The target is a solute-binding protein family 3/N-terminal domain-containing protein from Nitrososphaerota, possibly just one domain of it: MGIASAAEYIDFFVNLNMGENVPLISFVNNEKMVLKQKLENKNIPKEPLKKGIEILEQLAKEISEMGQDKVIEKYQK

The starting binder is an antibody Fv: VH: QVQLVQSGAEVKKPGASVKVSCKASGYSIIVFGIHWVRQAPGQGLEWMGYIFPVDSETKYNEKFKGKATMTSDTSASTAYMELSSLRSDDTAVYYCARSGLTIGVMLYWGQGTTVTVSS VL: DIVMTQSPSTLSASVGDRVTITCKASQSVSNKLAWYQQKPGKAPKLLISDASNLVSGVPSRFSGSGSGTEFTLTISSLQPDDFATYFCQQLYSPPYTFGQGTKLEIK

Predicted structure:
């Protein structure tokens, strides 16, 4: 049983070279928004969505505290 | 590291069914899109559809509606594609690939599963 | 369905050549165009997203351009490792169709 990790989001952002066009925080907030929209669906398990949102919220907090470059470095090791 | 490992090659007779699995190694597939792509021998790539395991949202290429059924088992980090009523022209390599929620490019690919349908 | 047409279907070239592969969409796909490389017996490998965004780890000799209906993939100085089949894919609207492929062969 698994949910996406912070490392998976960082890996996707980096490997697609998104940083040329988009700040990491913008990507993180957009992914979080999509999960929140899916939570409004009455007929799905909500716990995986809530866990994903928690991971993205923690990632946003780390970006605010350490900056984008340090967060990327942290999760690519 | 994200890695998608697919089930092994299958040889089937016409009329049978096959279920191909796609397991995410080390990480969850729940919040990412899983796409299925087929490649018939000596031919190009055909997009078959996607599933978002988190809510089982699916989108099928109309060509494969009724032929393919995409499902997932989030507890096993595995997506599945079942092909029904197999015919010889279903012979192909079937790939799974992972995209983001909002970004549909297929960054991570499975190794492919060869399905051969012969009498 | 949006039809993606690649040209040429086969391209013969020598190491060191500059090569260009074209992908035309039957209607605008904005910049939602990806390029993939595929070697025999292997899964496709993503090279370029959003028409021109070079994926991390892909050699800088690869570049993409275009928007709307016409797109190009360019290899500025062909290397032995680049002989493969190349596919474009539109990601603008489902079904997310591929071009028919361009086979790049050694001359």
């Amino acid at each position: 049983m698994g949910i996406a990790s912070a490392a998976e989001y960082i890996d996707f952002f980096v490997n697609l070279n998104m940083g040329e066009n988009v700040p990491l925080i913008s990507f993180v907030n957009n992914e979080k928004m999509v999960l929140k929209q899916k939570l409004e669906n009455k007929n799905i398990p909500k716990e995986p969505l809530k866990k994903g949102i928690e991971i993205l919220e923690q990632l946003a907090k780390e970006i605010s505290e350490m900056g984008q470059d340090k967060v990327i470095e942290k999760y690519q090791k | 590291q994200v890695q998608l490992v697919q089930s092994g090659a299958e040889v089937k007779k016409p009329g049978a069914s096959v279920k191909v699995s796609c397991k995410a190694s080390g990480y969850s597939i729940i919040v990412f899109g899983i796409h299925w792509v087929r490649q018939a021998p000596g031919q190009g790539l055909e997009w078959m559809g996607y599933i978002f395991p988190v809510d089982s949202e699916t989108k099928y290429n109309e060509k494969f509606k009724g032929k393919a059924t995409m499902t997932s088992d989030t507890s096993a980090s595995t997506a599945y594609m079942e092909l029904s009523s197999l015919r010889s022209d279903d012979t192909a390599v079937y790939y799974c690939a992972r995209s983001g929620l909002t970004i549909g490019v297929m960054l991570y690919w499975g190794q492919g599963t060869t399905v051969t349908v012969s009498s | 369905d949006i039809v993606m047409t690649q040209s040429p279907s086969t391209l013969s070239a020598s190491v060191g050549d500059r090569v260009t592969i074209t992908c035309k969409a039957s209607q605008s796909v904005s910049n939602k165009l990806a390029w993939y490389q595929q070697k025999p017996g292997k899964a496709p490998k993503l090279l370029i997203s959003d028409a021109s965004n070079l994926v991390s780890g892909v050699p800088s000799r690869f570049s993409g351009s275009g928007s709307g209906t016409e797109f190009t993939l360019t290899i500025s100085s062909l290397q032995p490792d680049d002989f493969a089949t190349y596919f474009c894919q539109q990601l603008y609207s489902p079904p997310y169709t591929f071009g028919q492929g361009t086979k790049l062969e050694i001359k």

The site is mostly helical. CDR-H3 covers a hydrophobic patch, with VH I103, VH V105 and VH L107 spread over target F12, L16, M18 and F27. Alongside, VH T102 hydrogen-bonds to target E31, and VH Y108 to target D11 and N15. CDR-H1 lies against target A4, E8 and L35, while VH D55 and VH E57 in CDR-H2 form salt bridges with target K38. CDR-L2 uses its backbone to engage target N15 and N17.

Nothing here has been measured in an assay; the structures and all effects on binding are computed. Numbering runs sequentially along each chain, and binder residues always carry VH or VL, so the rest are the target's. Each mutant is compared with the baseline, the best design up to that point.

VL S49->G leaves predicted binding about where it was. This framework serine only grazes L16, and glycine makes no lasting contact with the target, so there seems to be little to lose. The starting design remains the baseline.

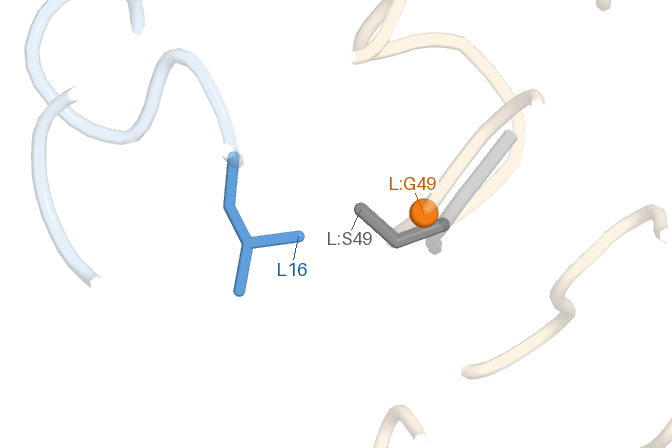
VL S49->G beside L16, with the old side chain in gray, the new residue in orange and the target in blue. Dashes in these pictures mark polar contacts in a single prediction; only those that persist from model to model count as bonds in the text.

With VL N53->T, predicted binding is stronger. The CDR-L2 asparagine sits near L16, N17 and N21 without really engaging them, whereas threonine rests against N17 and hydrogen-bonds to N21. Its short, branched side chain probably presents a hydroxyl at a better distance for this polar edge of the site. The mutant becomes the baseline.

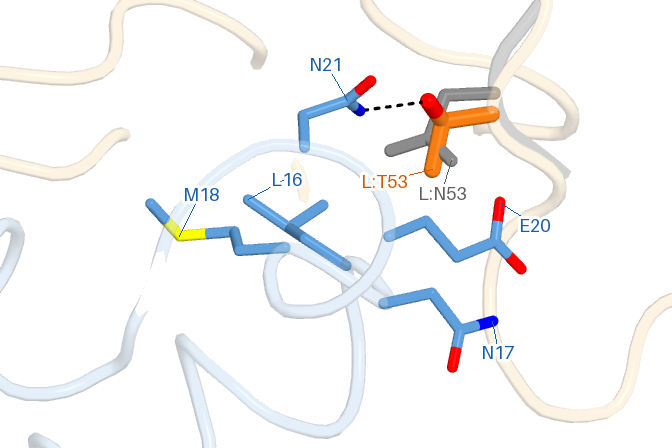
VL N53->T with target L16, N17, M18, E20 and N21.

VH T102->K is predicted to destabilize the complex severely. The CDR-H3 threonine hydrogen-bonds to E31 through both backbone and side chain, and fits against E31 and V34. Lysine beside a glutamate sounds attractive, but a long chain may have no room in so close a fit. That is only an inference, since the mutant cannot be placed reliably on the target. Threonine stays.

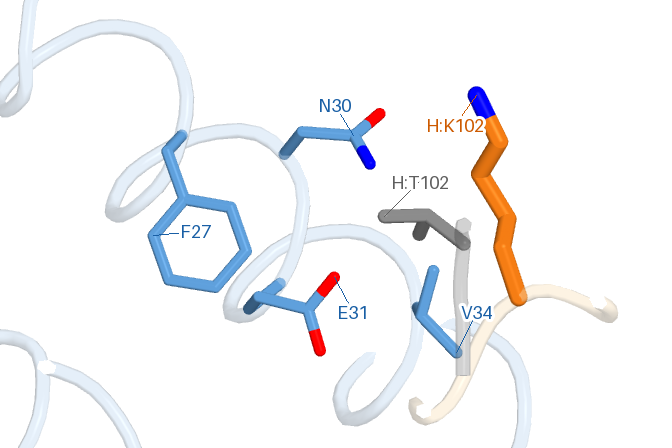
VH T102->K among target F27, N30, E31 and V34.

Predicted binding is much weaker for VH Y108->F, which is set aside. The replacement removes the hydroxyl through which this CDR-H3 tyrosine bonds to D11 and N15. It is tempting to blame those bonds, but the mutant has no trustworthy modelled arrangement, so the contacts cannot establish the cause.

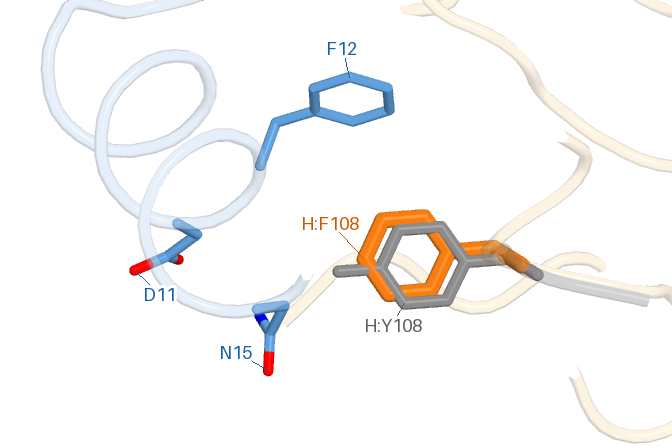
VH Y108->F next to target D11, F12 and N15.

VH I103->P weakens predicted binding and is not kept. Isoleucine nestles among F12, M18 and F27, while proline holds on to no part of the target. Neighbouring VH T102 also loses a hydrogen bond to E31 and its contact with V34. The likely cost is an uncovered hydrophobic patch together with a disturbed loop.

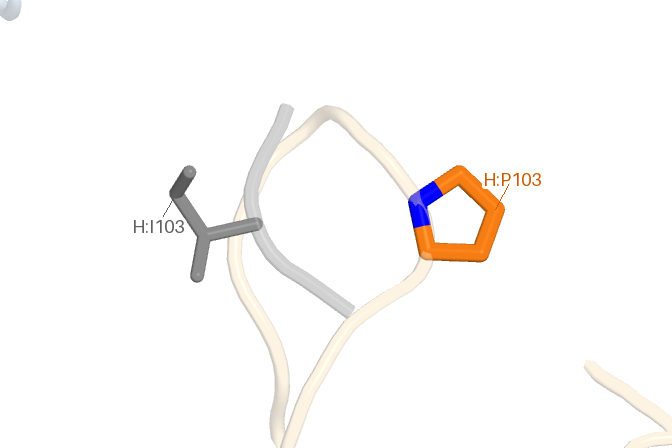
VH I103->P, with the old binder superposed on the new pose and no target residue near enough to draw.

For VL V55->Y, the prediction is a far less stable complex, and the baseline keeps valine. The original CDR-L2 side chain only brushes N15, L16 and N17. Tyrosine may be too bulky for that space, or may upset the antibody's own packing, but the mutant's position on the target is too uncertain to tell.

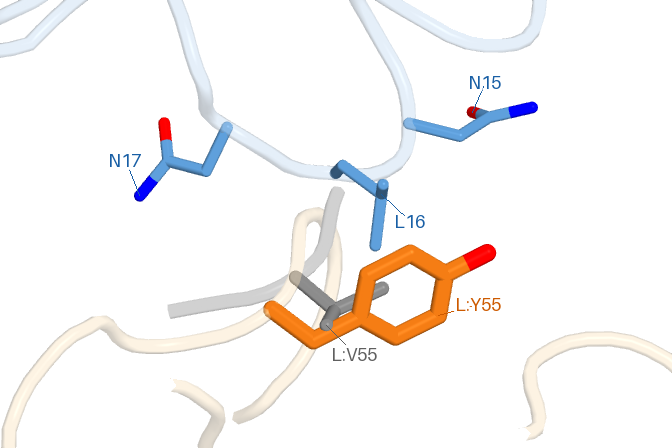
VL V55->Y alongside target N15, L16 and N17.

VH V31->Y is predicted to stabilize the complex greatly. In the baseline, this CDR-H1 valine touches A4 and Y9. Tyrosine stretches across S5, Y9, L35 and G52 and hydrogen-bonds to the backbone of P48 and G52. A helical glycine leaves room for a ring and exposes the main chain, which plausibly explains the fit. Elsewhere, VH F32 picks up Y9, and the VH L101 backbone bonds to E31. The replacement is carried forward.

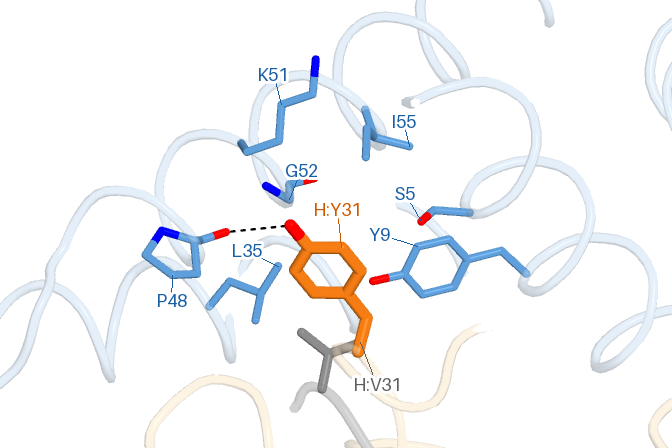
VH V31->Y with target S5, Y9, L35, P48 and G52 among the surrounding residues.

VH Y31->M gives weaker predicted binding than the new baseline. Methionine still reaches Y9, L35 and G52, but lacks the hydroxyl that bonds to the target backbone. VH F32 comes away from Y9 and F12, and VH R98 loses its salt bridge to E8, although VH I30 gains contact with P48. Hydrophobic reach alone appears insufficient, so tyrosine is retained.

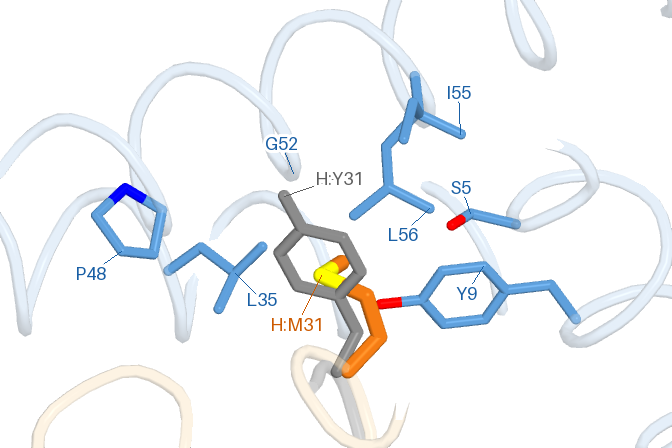
VH Y31->M near target S5, Y9, L35, P48 and G52.

VH S28->R is predicted to destabilize the complex. Serine in this CDR-H1 position scarcely meets S5 and E8. Arginine lies against M1 and bonds to its backbone and to S5, while its own backbone bonds to E8. However, the salt bridge from VH R98 to E8 disappears. Contacts with a possibly mobile chain end may not repay the cost of ordering a long side chain. The baseline stands.

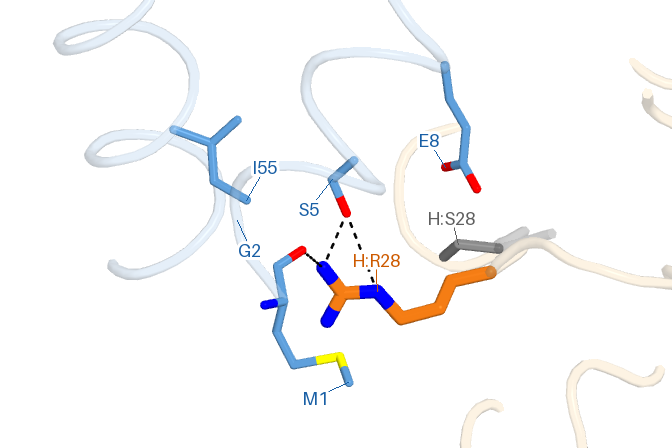
VH S28->R with target M1, G2, S5, E8 and I55.

VH G104->P strengthens predicted binding and joins the baseline. The contacts do not explain this: neither residue steadily touches the target, and the mutant loses the VH D55 contact with I44, the VH R98 salt bridge to E8 and the VH L101 backbone bond to E31. One possibility is that proline stiffens CDR-H3 in a shape suited to the site.

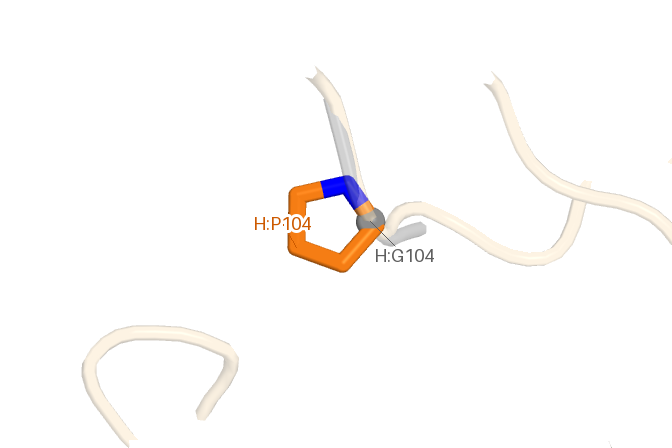
VH G104->P, with no target residue close enough to be shown.

VH Y108->L makes little difference to predicted binding, and tyrosine stays. Leucine gives up the hydrogen bonds to D11 and N15 and finds no steady contact in exchange. Those bonds therefore look dispensable, at least in this baseline, and their loss cannot simply account for the phenylalanine result. The baseline has changed between the two mutants, so either background or side-chain shape could be responsible.

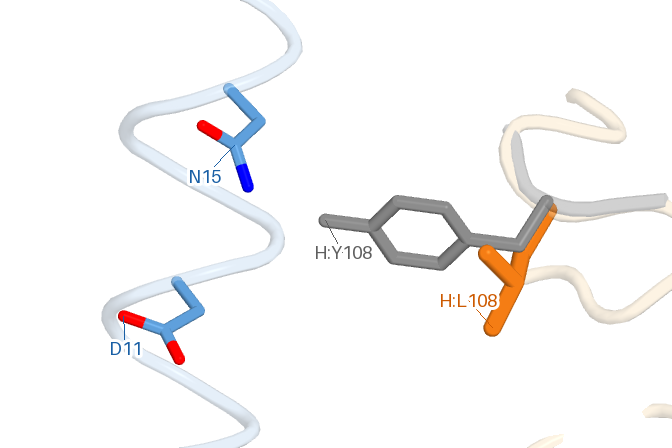
VH Y108->L opposite target D11 and N15.

The complex is predicted to be about as stable with VH F52->A as without it. Both the ring and the methyl group make only glancing contact with K38, suggesting that this CDR-H2 position contributes little directly. Elsewhere, the VH R98 salt bridge returns, VH T102 meets N30, and VH L101 trades its L35 contact for a backbone bond to E31. The replacement is not adopted.

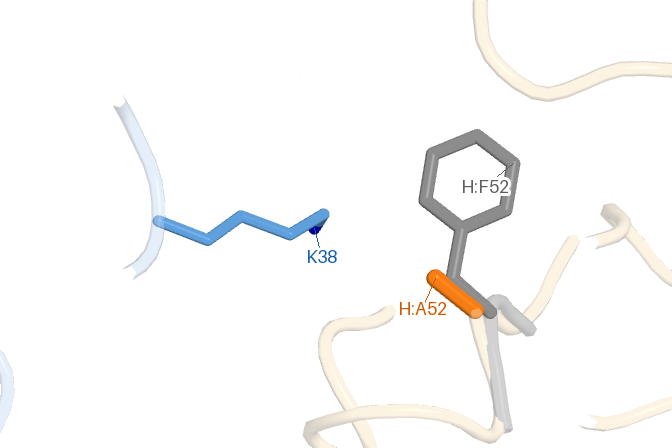
VH F52->A beside target K38.

With VH Y31->Q, predicted binding is weaker. Glutamine can form hydrogen bonds, but here it settles against A4 and Y9 and makes none to the P48 or G52 backbone. VH F32 again loses Y9 and F12, as it does with methionine. Tyrosine, which is kept, seems to work by combining a broad, rigid ring with a well-placed polar tip.

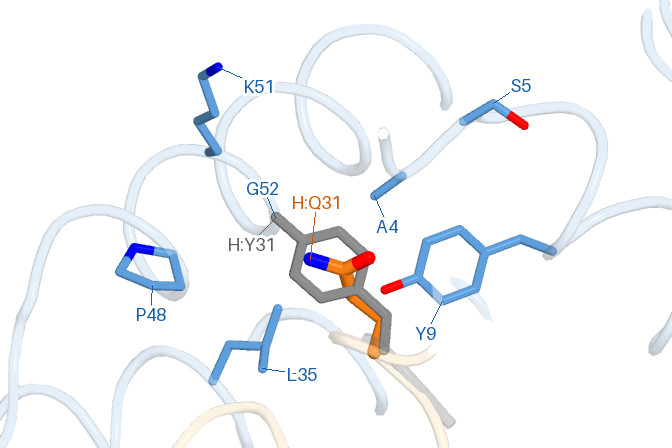
VH Y31->Q among target A4, S5, Y9, L35, P48, K51 and G52.

VH G100->L has no clear effect on predicted binding. Where the CDR-H3 glycine hardly reaches F12, leucine presses against F12, F27 and E31. VH Y108 also gains F12, and VH R98 pairs with E8. Against that, VH Y31 loses Y9, VH L101 loses L35 and VH T102 loses its backbone bond to E31. Gains and losses apparently cancel, and glycine remains.

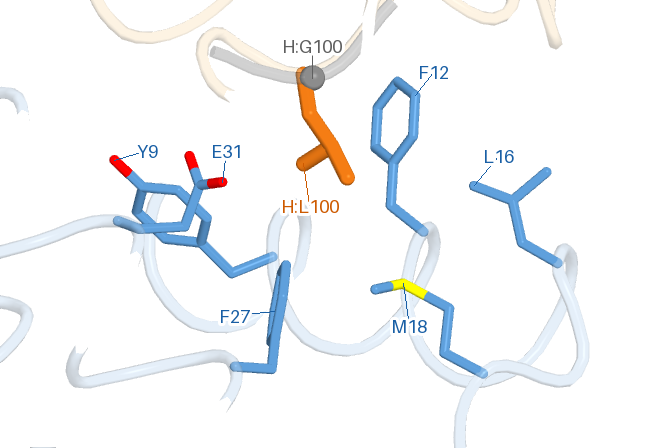
VH G100->L with target Y9, F12, L16, M18, F27 and E31.

VL S49->Y is predicted neither to stabilize nor to destabilize the complex appreciably. Unlike serine, tyrosine makes firm contact with L16 and bonds to its backbone. VH L107 gains N15 and VL S56 bonds to the V14 backbone, but VL T53 slips off N17. With glycine and tyrosine both neutral, this position seems indifferent to size, and the baseline keeps serine.

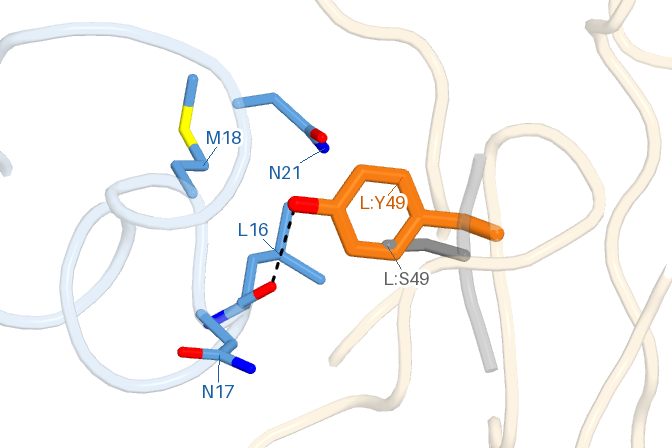
VL S49->Y near target L16, N17, M18 and N21.

Predicted binding holds steady with VH T102->S. Serine preserves the backbone and side-chain hydrogen bonds to E31 while giving up threonine's packing against E31 and V34, and VH L101 adds a backbone bond to E31. Taken with the lysine mutant, this suggests that a small hydroxyl-bearing residue matters more than the methyl group. The baseline is unchanged.

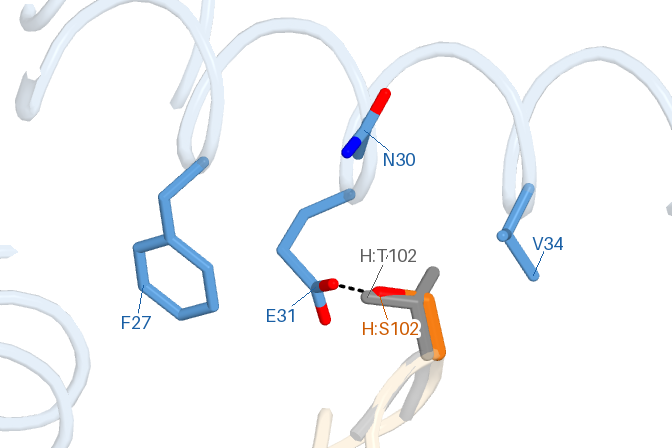
VH T102->S with target F27, N30, E31 and V34.

VH Y27->K comes out about level with the baseline in predicted binding and is not carried forward. Either CDR-H1 side chain leans on E8. Lysine forms no salt bridge of its own despite the complementary charge, although the one from VH R98 reappears. An aromatic ring does not seem necessary here.

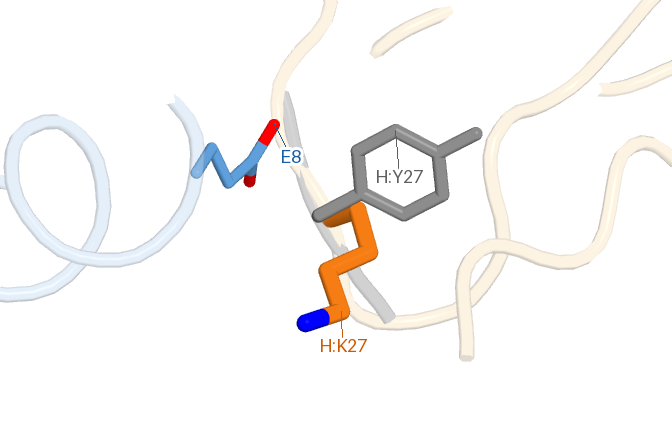
VH Y27->K next to target E8.

The best design of the series is VL N53->T + VH V31->Y + VH G104->P. Its predicted binding is much stronger than that of the starting Fv, and its interface is modelled with confidence.

Its sequence is: VH: QVQLVQSGAEVKKPGASVKVSCKASGYSIIYFGIHWVRQAPGQGLEWMGYIFPVDSETKYNEKFKGKATMTSDTSASTAYMELSSLRSDDTAVYYCARSGLTIPVMLYWGQGTTVTVSS VL: DIVMTQSPSTLSASVGDRVTITCKASQSVSNKLAWYQQKPGKAPKLLISDASTLVSGVPSRFSGSGSGTEFTLTISSLQPDDFATYFCQQLYSPPYTFGQGTKLEIK

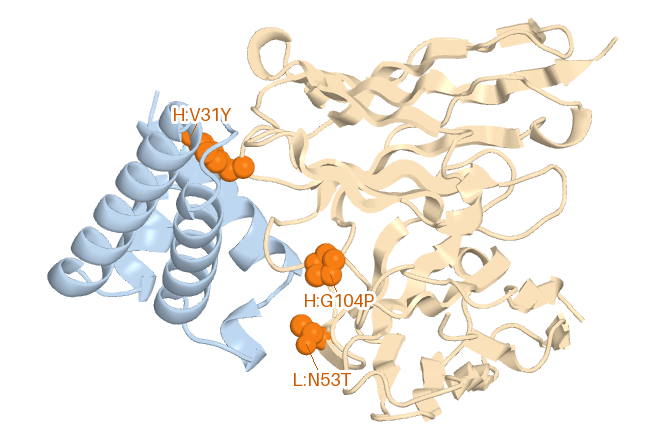
The whole final complex, with the target in pale blue, the binder in pale orange and the side chains that differ from the start as orange spheres.

Against this target, the predictions favor tyrosine at VH 31, with its ring against S5, Y9 and G52 and its hydroxyl at the backbone of P48 and G52. Valine, methionine and glutamine all fall short there. In CDR-H3 they favor threonine or serine at VH 102 to bond with E31, a hydrophobic side chain such as isoleucine at VH 103 to cover F12, M18 and F27, and proline over glycine at VH 104, perhaps for loop shape. At VL 53, threonine suits N17 and N21 better than asparagine does. The acidic VH D55 and VH E57 beside K38, and the aliphatic VH V105 and VH L107 over L16, persist in the final model, though no mutant tests them.

The predictions argue against lysine at VH 102, proline at VH 103, arginine at VH 28 and tyrosine at VL 55. VH 108 calls for caution, since leucine is tolerated in one background and phenylalanine is very costly in another. The replacements tried at VH 27, VH 52, VH 100 and VL 49 make little difference, even when they add contacts. The modelled interface appears to reward a side chain that fits its own patch while leaving the neighbouring anchors in place.